Biochemist: The target is UDP-N-acetylglucosamine kinase from the Terrabacteria group: MKNKGYEVQLALIATKPELSYLSTLIRYEELYILNPNQARATPKEHHDFIVNHLVDNTRQLEELAIFERIQIYQRDRSCVYDSKENTTSAAEVLQEYLFGKWSKVEEEMLKSGEERLKDLTNRNGC

The starting nanobody, numbered sequentially along its chain, is: QVQLVESGGGLVQAGGSLRLSCAASGASLSNALMTWFRQAPGKEREFVAAVYWSSGSTTYLPSVKGRFTISRDNAKNTVYLQMSSLKPEDTAVYYCGGIFFPDDGSGYFLLYWGQGTQVTVSS

Predicted complex (target, then binder):
């Protein structure tokens, strides 16, 4: 007997919007160093549109039961939610990590990322 | 602005076949999970099928497995749902949905829905 299944799983990264936008800018500048003709900046308005719908869209996907498993990670790869181990809402956990209190680590990441972006921008502009 | 436009619905007798189409515009599908859902009157929306655009990997609602096939056409930016051996309980409005993951380092996603296409299966 042959049994092959396809498992639909979702893995989300729960990053404060300010840190996420900063990451898109840093990615643009790093790509610019490697190949200026391929680097594309993410418009702030596009990023904000995604952020404004992310929690509600996650809730909708959760209610539709499309995924056999939903996991949420922080950027350090720590898992903060797993639908196979948690009965709480993925959308509510995501909302807390996106819009809740800032940790000291997150504040340090913001400062460090802003310094990195400044360094990258100076090199690309020179 | 992403648009998803379904077509191909209609009236068909039990045992018959239909092919639904969903044309996507306004976004790259390379990092998309494309889906079909359905909603019968008075019922909640129900997952039917999904395909990862990049890999072609598919998954199906158990009750339609073997009868329905989801597929993609890269050249047309179009997702299809081939429905065979249709039953009256397959009667519903069928919605195309897309989960789009920007390739920009954000780690976020967008969700879009089409307007739906009616499928009616008569006895």
């Amino acid at each position: 007997m042959k049994n092959k299944g396809y498992e639909v799983q979702l893995a989300l990264i729960a990053t404060k919007p300010e840190l996420s936008y900063l990451s898109t800018l840093i990615r643009y500048e790093e790509l610019y160093i490697l190949n200026p003709n391929q680097a594309r900046a993410t418009p702030k308005e596009h990023h904000d549109f995604i952020v404004n719908h992310l929690v509600d869209n996650t809730r909708q996907l959760e209610e539709l039961a499309i995924f056999e498993r939903i996991q949420i990670y922080q950027r350090d790869r720590s898992c903060v939610y797993d639908s196979k181990e948690n009965t709480t809402s993925a959308a509510e956990v995501l909302q807390e990590y996106l819009f809740g209190k800032w940790s000291k680590v997150e504040e340090e990441m913001l400062k460090s990322g802003e310094e990195r972006l400044k360094d990258l921008t100076n090199r690309n502009g020179c | 602005q992403v648009q998803l436009v379904e077509s191909g619905g209609g009236l068909v007798q039990a045992g018959g076949s239909l092919r639904l189409s969903c044309a996507a515009s306004g976004a790259s599908l390379s990092n998309a999970l494309m889906t079909w859902f359905r909603q019968a009157p008075g019922k909640e929306r129900e997952f039917v099928a999904a395909v990862y655009w990049s890999s072609g990997s598919t998954t199906y609602l158990p009750s339609v497995k073997g009868r329905f096939t989801i597929s993609r056409d890269n050249a047309k930016n179009t997702v299809y749902l081939q429905m065979s051996s249709l039953k009256p309980e397959d009667t519903a409005v069928y919605y195309c949905g897309g989960i789009f993951f920007p390739d920009d380092g954000s780690g976020y996603f967008l969700l879009y829905w089409g307007q739906g296409t009616q499928v009616t299966v008569s006895s």

Structural biologist: The structures are computed, so every effect on binding is a prediction rather than a measurement.

Biochemist: Do glycine in place of the binder's Leu33 and serine in place of its Thr58 weaken or strengthen binding?

Structural biologist: They are predicted to weaken it. Leu33 in CDR1 rests against target Phe67, a contact glycine cannot keep, and binder Trp113 stops packing against target Gln60. Position 58 in CDR2 has no stable contact either way, so Leu33 is the likelier loss. The starting design remains our template, the best so far.

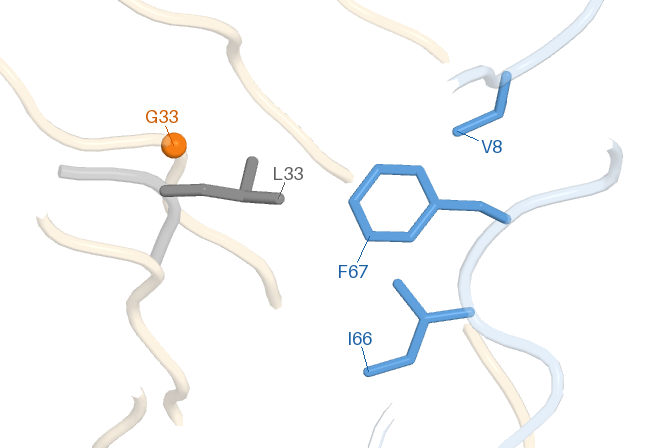
Glycine in place of Leu33, with the old side chain gray, the new residue orange, and target Val8, Ile66 and Phe67 blue. These views use one predicted model apiece and draw its polar contacts as dashes; the text follows the consensus of the predictions, so the two can differ.

Biochemist: Is lysine in place of Tyr52, with methionine in place of Leu110, a gain, a loss or neutral?

Structural biologist: A predicted gain, and both enter the template. In CDR2, position 52 gives up its hydrogen bond to the backbone of target Gln9. In CDR3, methionine keeps leucine's contact with target Ile50 but loses Phe49. These contacts don't explain the improvement.

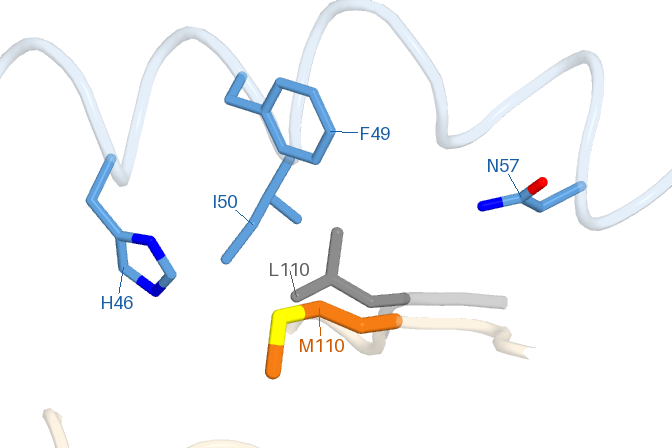
Methionine in place of Leu110, near target Phe49 and Ile50.

Biochemist: What's the effect of proline in place of Ser106?

Structural biologist: Negative, by prediction. This CDR3 serine hydrogen-bonds through its backbone to target Ser20 and Arg75, whereas proline only grazes Ile13. Binder Asp103 also loses its salt bridge to target Arg27, and binder Gly105 its bond to Arg75. Proline's rigid ring may distort the loop.

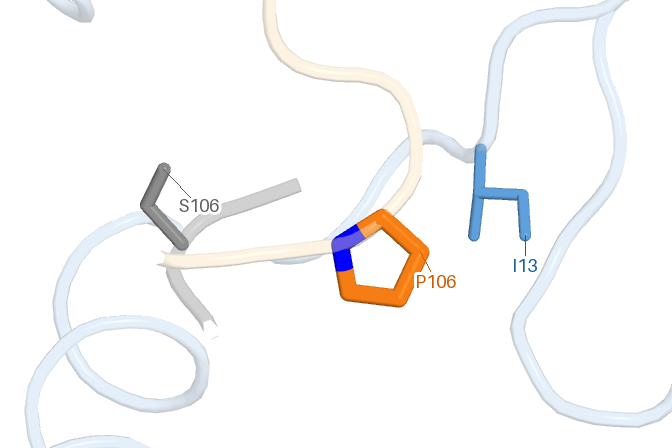
Proline in place of Ser106, near target Ile13, with the old binder overlaid on the new pose.

Biochemist: Is proline in place of Tyr108 an improvement or a regression?

Structural biologist: A large predicted regression. This CDR3 tyrosine nestles among target Ser20, His47, Ile50, Val51, Leu54 and Leu98, and hydrogen-bonds to the backbone of Thr15. Proline presumably cannot fill that pocket, though the variant's pose is too uncertain to interpret.

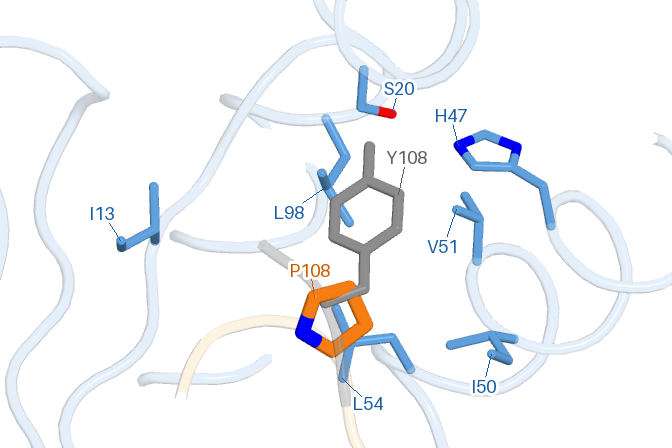
Proline in place of Tyr108, near target Ser20, Ile50, Val51 and Leu54.

Biochemist: Does serine in place of Tyr108 reduce affinity?

Structural biologist: Yes, predicted affinity falls sharply. Serine only brushes target Ile50 and Leu54, the Thr15 bond disappears, and binder Ser106 loses its bond to target Ser20. A hydroxyl seems of little use without the ring that positions it and fills the pocket.

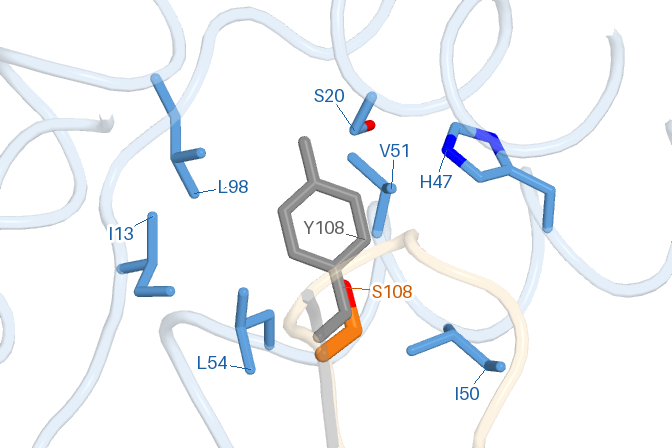
Serine in place of Tyr108, near target Ser20, Ile50 and Leu54.

Biochemist: What is the expected outcome of tyrosine in place of Asp103?

Structural biologist: Probably diminished binding. This CDR3 aspartate holds target Arg27 through a salt bridge and a backbone hydrogen bond. Tyrosine instead lies against target Thr42, His47 and Ile50, while binder residues 104 to 106 lose hydrogen bonds. The new packing apparently cannot repay those polar losses.

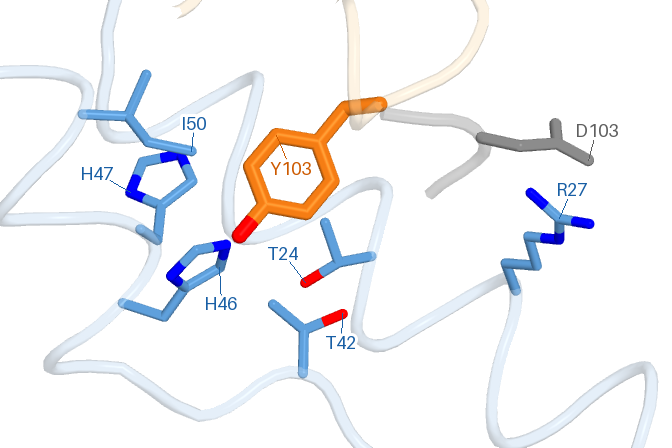
Tyrosine in place of Asp103, near target Arg27, Thr42, His47 and Ile50.

Biochemist: Do asparagine in place of Asp104 and tyrosine in place of Phe109 weaken or strengthen binding?

Structural biologist: They strengthen it in the model, and both CDR3 substitutions join the template. Asparagine keeps the hydrogen bond to target Thr42 but leaves Thr24. Tyrosine preserves the ring's packing against target Leu12, Leu54, Asn57 and Leu61, and adds hydrogen bonds to Thr58, including its backbone. Those bonds plausibly help, but this trial doesn't separate the two substitutions.

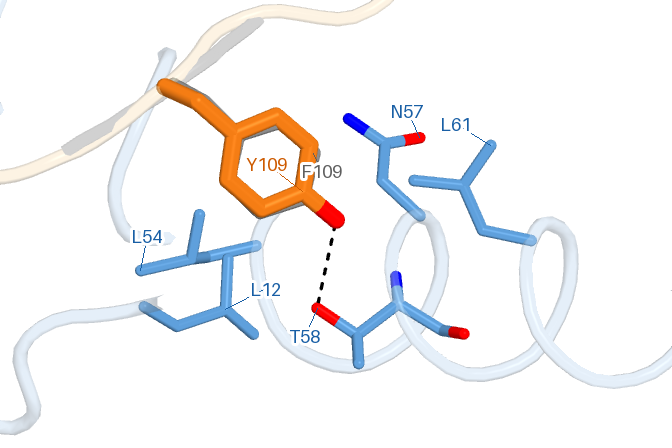
Tyrosine in place of Phe109, near target Leu12, Leu54, Thr58 and Leu61.

Biochemist: Would you label proline in place of Tyr108, with phenylalanine in place of Tyr109, a gain, a loss or neutral?

Structural biologist: A large predicted loss. Proline scarcely reaches target Ile50 and Leu54, and phenylalanine keeps its packing but forfeits the Thr58 bonds. The binder shifts, breaking polar links to target Arg27, Thr42 and Arg75. Given its effect alone, proline probably does most of the damage.

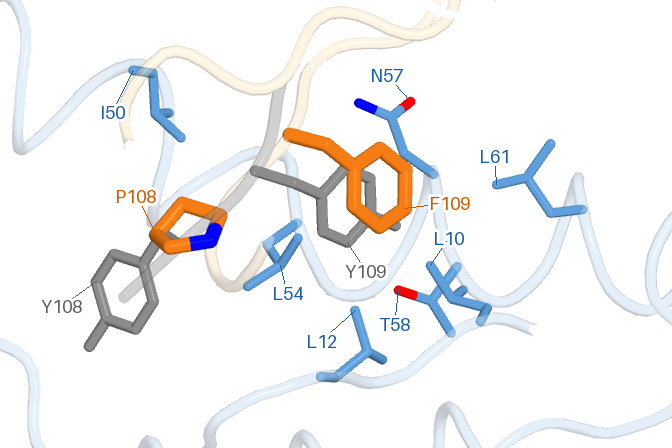
Proline in place of Tyr108 and phenylalanine in place of Tyr109, near target Ile50, Leu54 and Thr58.

Biochemist: What's the effect of leucine in place of Phe101, with lysine in place of Asn104?

Structural biologist: Strongly negative, as modelled. In CDR3, leucine loses phenylalanine's contact with target Leu10, while lysine abandons target Thr42 and skims Arg27. Binder Asp103 loses its salt bridge, and binder Ser106 its bond to target Arg75. Repulsion between lysine and Arg27 could contribute, as could the lost packing.

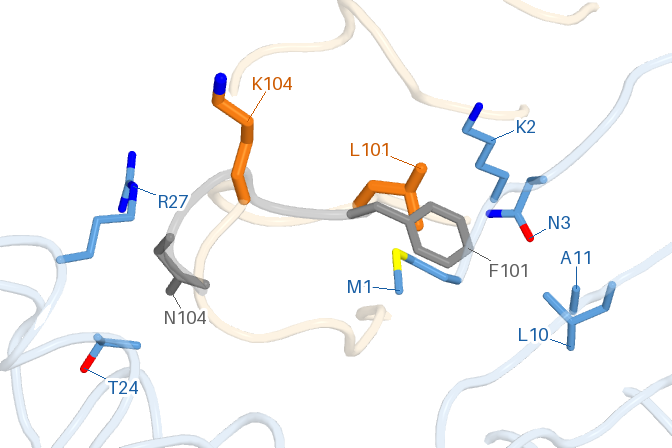
Leucine in place of Phe101 and lysine in place of Asn104, near target Leu10 and Arg27.

Biochemist: Is methionine in place of Thr35 an improvement or a regression over the template?

Structural biologist: A predicted improvement, and it is carried forward. Either residue at this CDR1 position makes only glancing contact with target Ile66. Binder Tyr108 gains packing against target Thr15, while binder Arg45 and Phe101 leave target Leu64 and Leu10, respectively. The contacts offer no clear explanation.

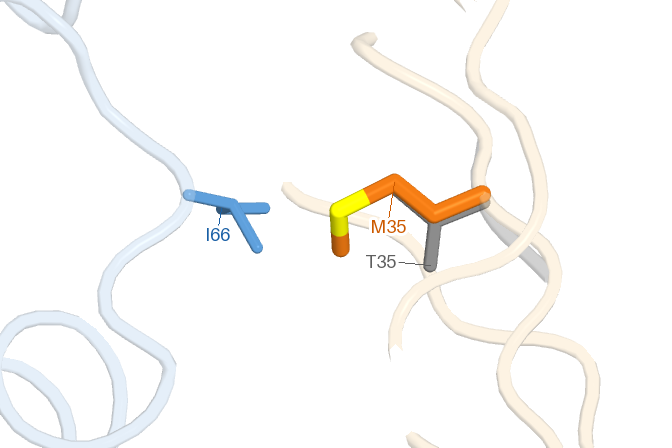
Methionine in place of Thr35, near target Ile66.

Biochemist: Does aspartate in place of Gly105 reduce affinity?

Structural biologist: Yes, computed affinity decreases. This CDR3 position trades a backbone hydrogen bond to target Arg75 for a salt bridge with it, and binder Tyr108 stops packing against target Thr15. Glycine may permit a loop shape worth more than the charge pair.

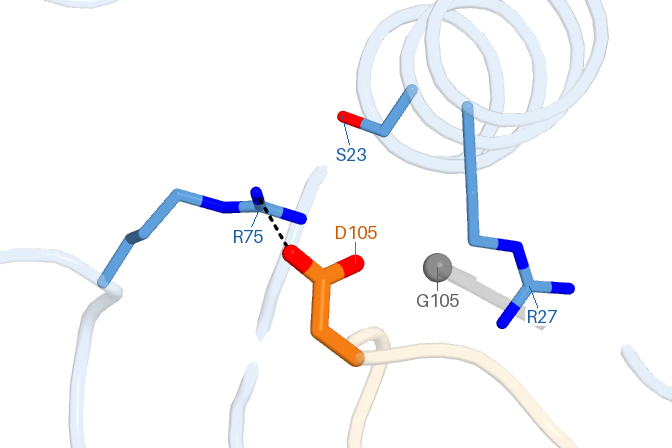
Aspartate in place of Gly105, near target Ser23, Arg27 and Arg75.

Biochemist: What should we expect from phenylalanine in place of Ile99, with arginine in place of Tyr109?

Structural biologist: Greatly diminished binding is expected. Ile99 in CDR3 touches target Leu61 and Phe67; phenylalanine keeps Leu61 but swaps Phe67 for Leu10 and Leu12. Arginine replaces all of tyrosine's contacts with a bond to the backbone of target Ala11. Despite new contacts nearby, binder Asp103 releases target Arg27. A charge probably suits the leucine-rich patch poorly, though either substitution could be responsible.

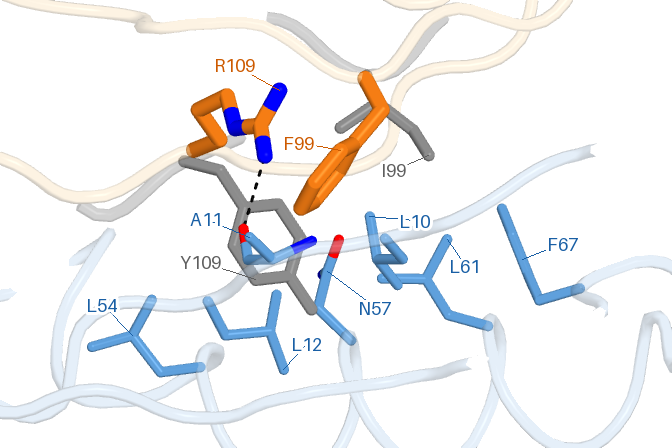
Phenylalanine in place of Ile99 and arginine in place of Tyr109, near target Ala11, Leu12, Leu61 and Phe67.

Biochemist: Do glycine in place of Asp103 and valine in place of Tyr108 weaken or strengthen binding?

Structural biologist: They greatly weaken predicted binding. Glycine retains the backbone bond to target Arg27 but cannot form the salt bridge. Valine reaches target Ile50 and Leu54, missing the rest of the pocket and the Thr15 bond. Both losses may matter.

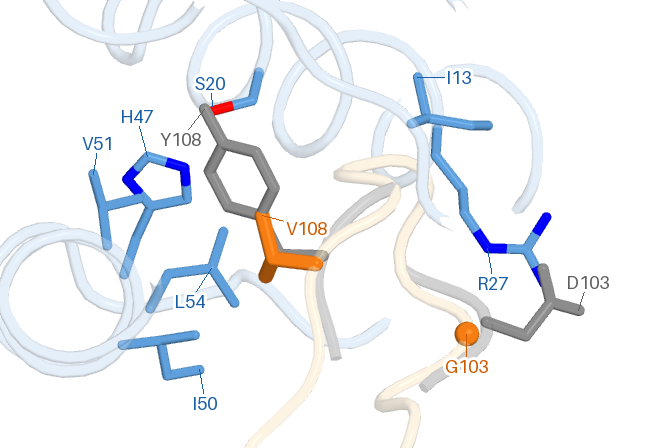
Glycine in place of Asp103 and valine in place of Tyr108, near target Arg27, Ile50 and Leu54.

Biochemist: Gain, loss or neutral for tyrosine in place of Asp103, with serine in place of Asn104?

Structural biologist: A large computed loss. Tyrosine leaves target Arg27 to lie against Thr42 and Ile50 and hydrogen-bond to His46, while serine loses the Thr42 bond. The binder repositions, gaining contacts with target Lys4 and Tyr6 but losing its backbone bonds to Ser20 and Arg75. Again, extra contacts seem a poor exchange for the loop's polar network.

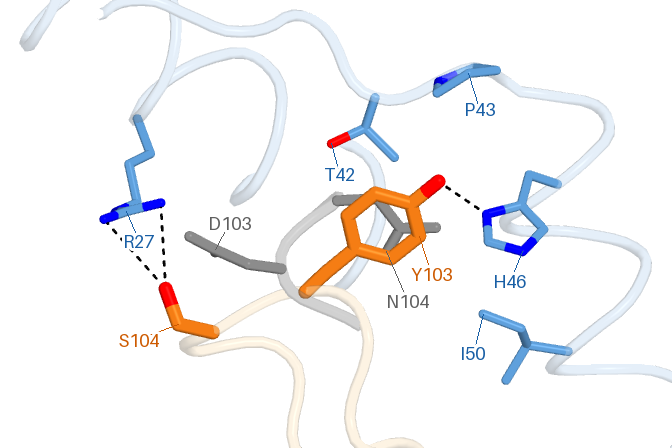
Tyrosine in place of Asp103 and serine in place of Asn104, near target Arg27, Thr42 and His46, with the old binder overlaid on the new pose.

Biochemist: Briefly, what's the effect of isoleucine in place of Tyr109?

Structural biologist: Strongly negative, by prediction. Isoleucine keeps only target Leu12, losing Leu54, Asn57, Leu61 and the Thr58 bonds. Hydrophobicity alone appears insufficient without an aromatic ring's reach.

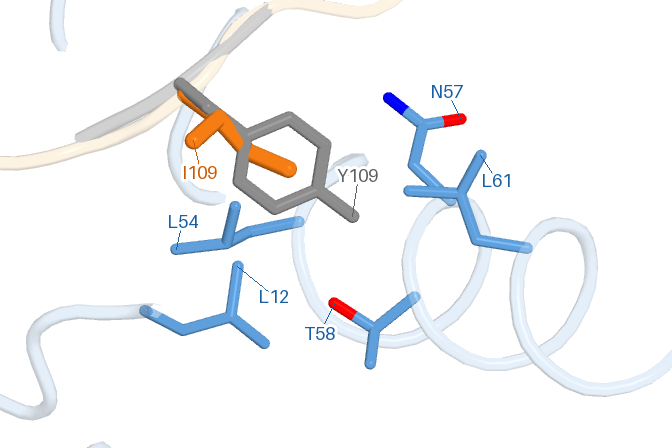
Isoleucine in place of Tyr109, near target Leu12, Leu54, Thr58 and Leu61.

Biochemist: Is asparagine in place of Ser106 an improvement or a regression?

Structural biologist: A predicted regression. Asparagine touches and hydrogen-bonds to target Ser20, but serine's backbone bonds vanish. So do binder Asp103's salt bridge and binder Gly105's bond to target Arg75. As with proline, the replacement seems to disturb the surrounding loop.

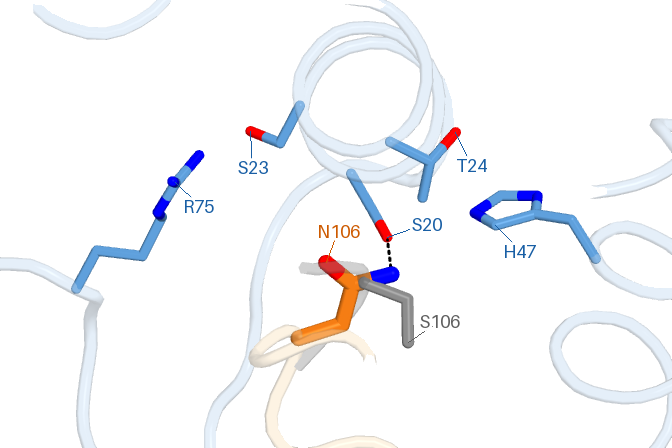
Asparagine in place of Ser106, near target Ser20 and Arg75.

Biochemist: Which design is best overall?

Structural biologist: The template carrying Met35, Lys52, Asn104, Tyr109 and Met110. It is predicted to bind far better than the start, with a confidently modelled interface: QVQLVESGGGLVQAGGSLRLSCAASGASLSNALMMWFRQAPGKEREFVAAVKWSSGSTTYLPSVKGRFTISRDNAKNTVYLQMSSLKPEDTAVYYCGGIFFPDNGSGYYMLYWGQGTQVTVSS

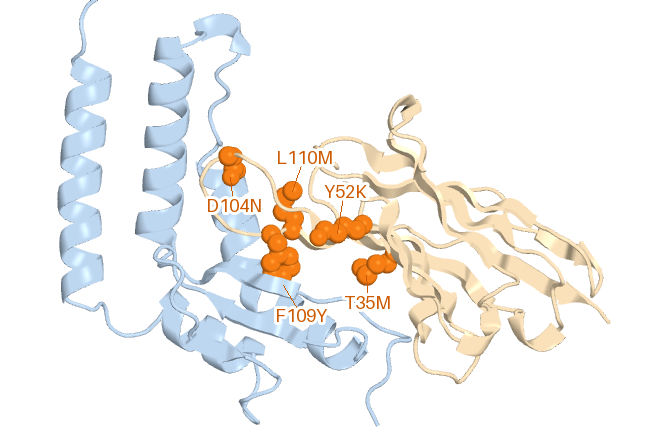
The final complex, with the target pale blue, the binder pale orange and the substituted side chains as orange spheres.

Biochemist: What does this target want from a binder?

Structural biologist: The predictions favor two aromatic anchors in CDR3. Binder Tyr108 fills the pocket around target Ile50, Val51 and Leu54 while bonding to Thr15. Binder Tyr109 covers target Leu12, Leu54 and Leu61 while bonding to Thr58.

Beside them, they favor a polar binder loop: acidic Asp103 for target Arg27, Asn104 for target Thr42, and small Gly105 and Ser106, whose backbones between them engage target Arg75 and Ser20. The binder's hydrophobic Leu33, Phe37, Phe47, Ile99, Leu111 and Trp113 cover the target's Leu61, Leu64, Ile66 and Phe67, although none is tested alone.

They disfavor smaller, nonaromatic replacements for either anchor, removing the charge at binder position 103, and bulkier or more rigid residues at 105 and 106, even when these offer a new contact.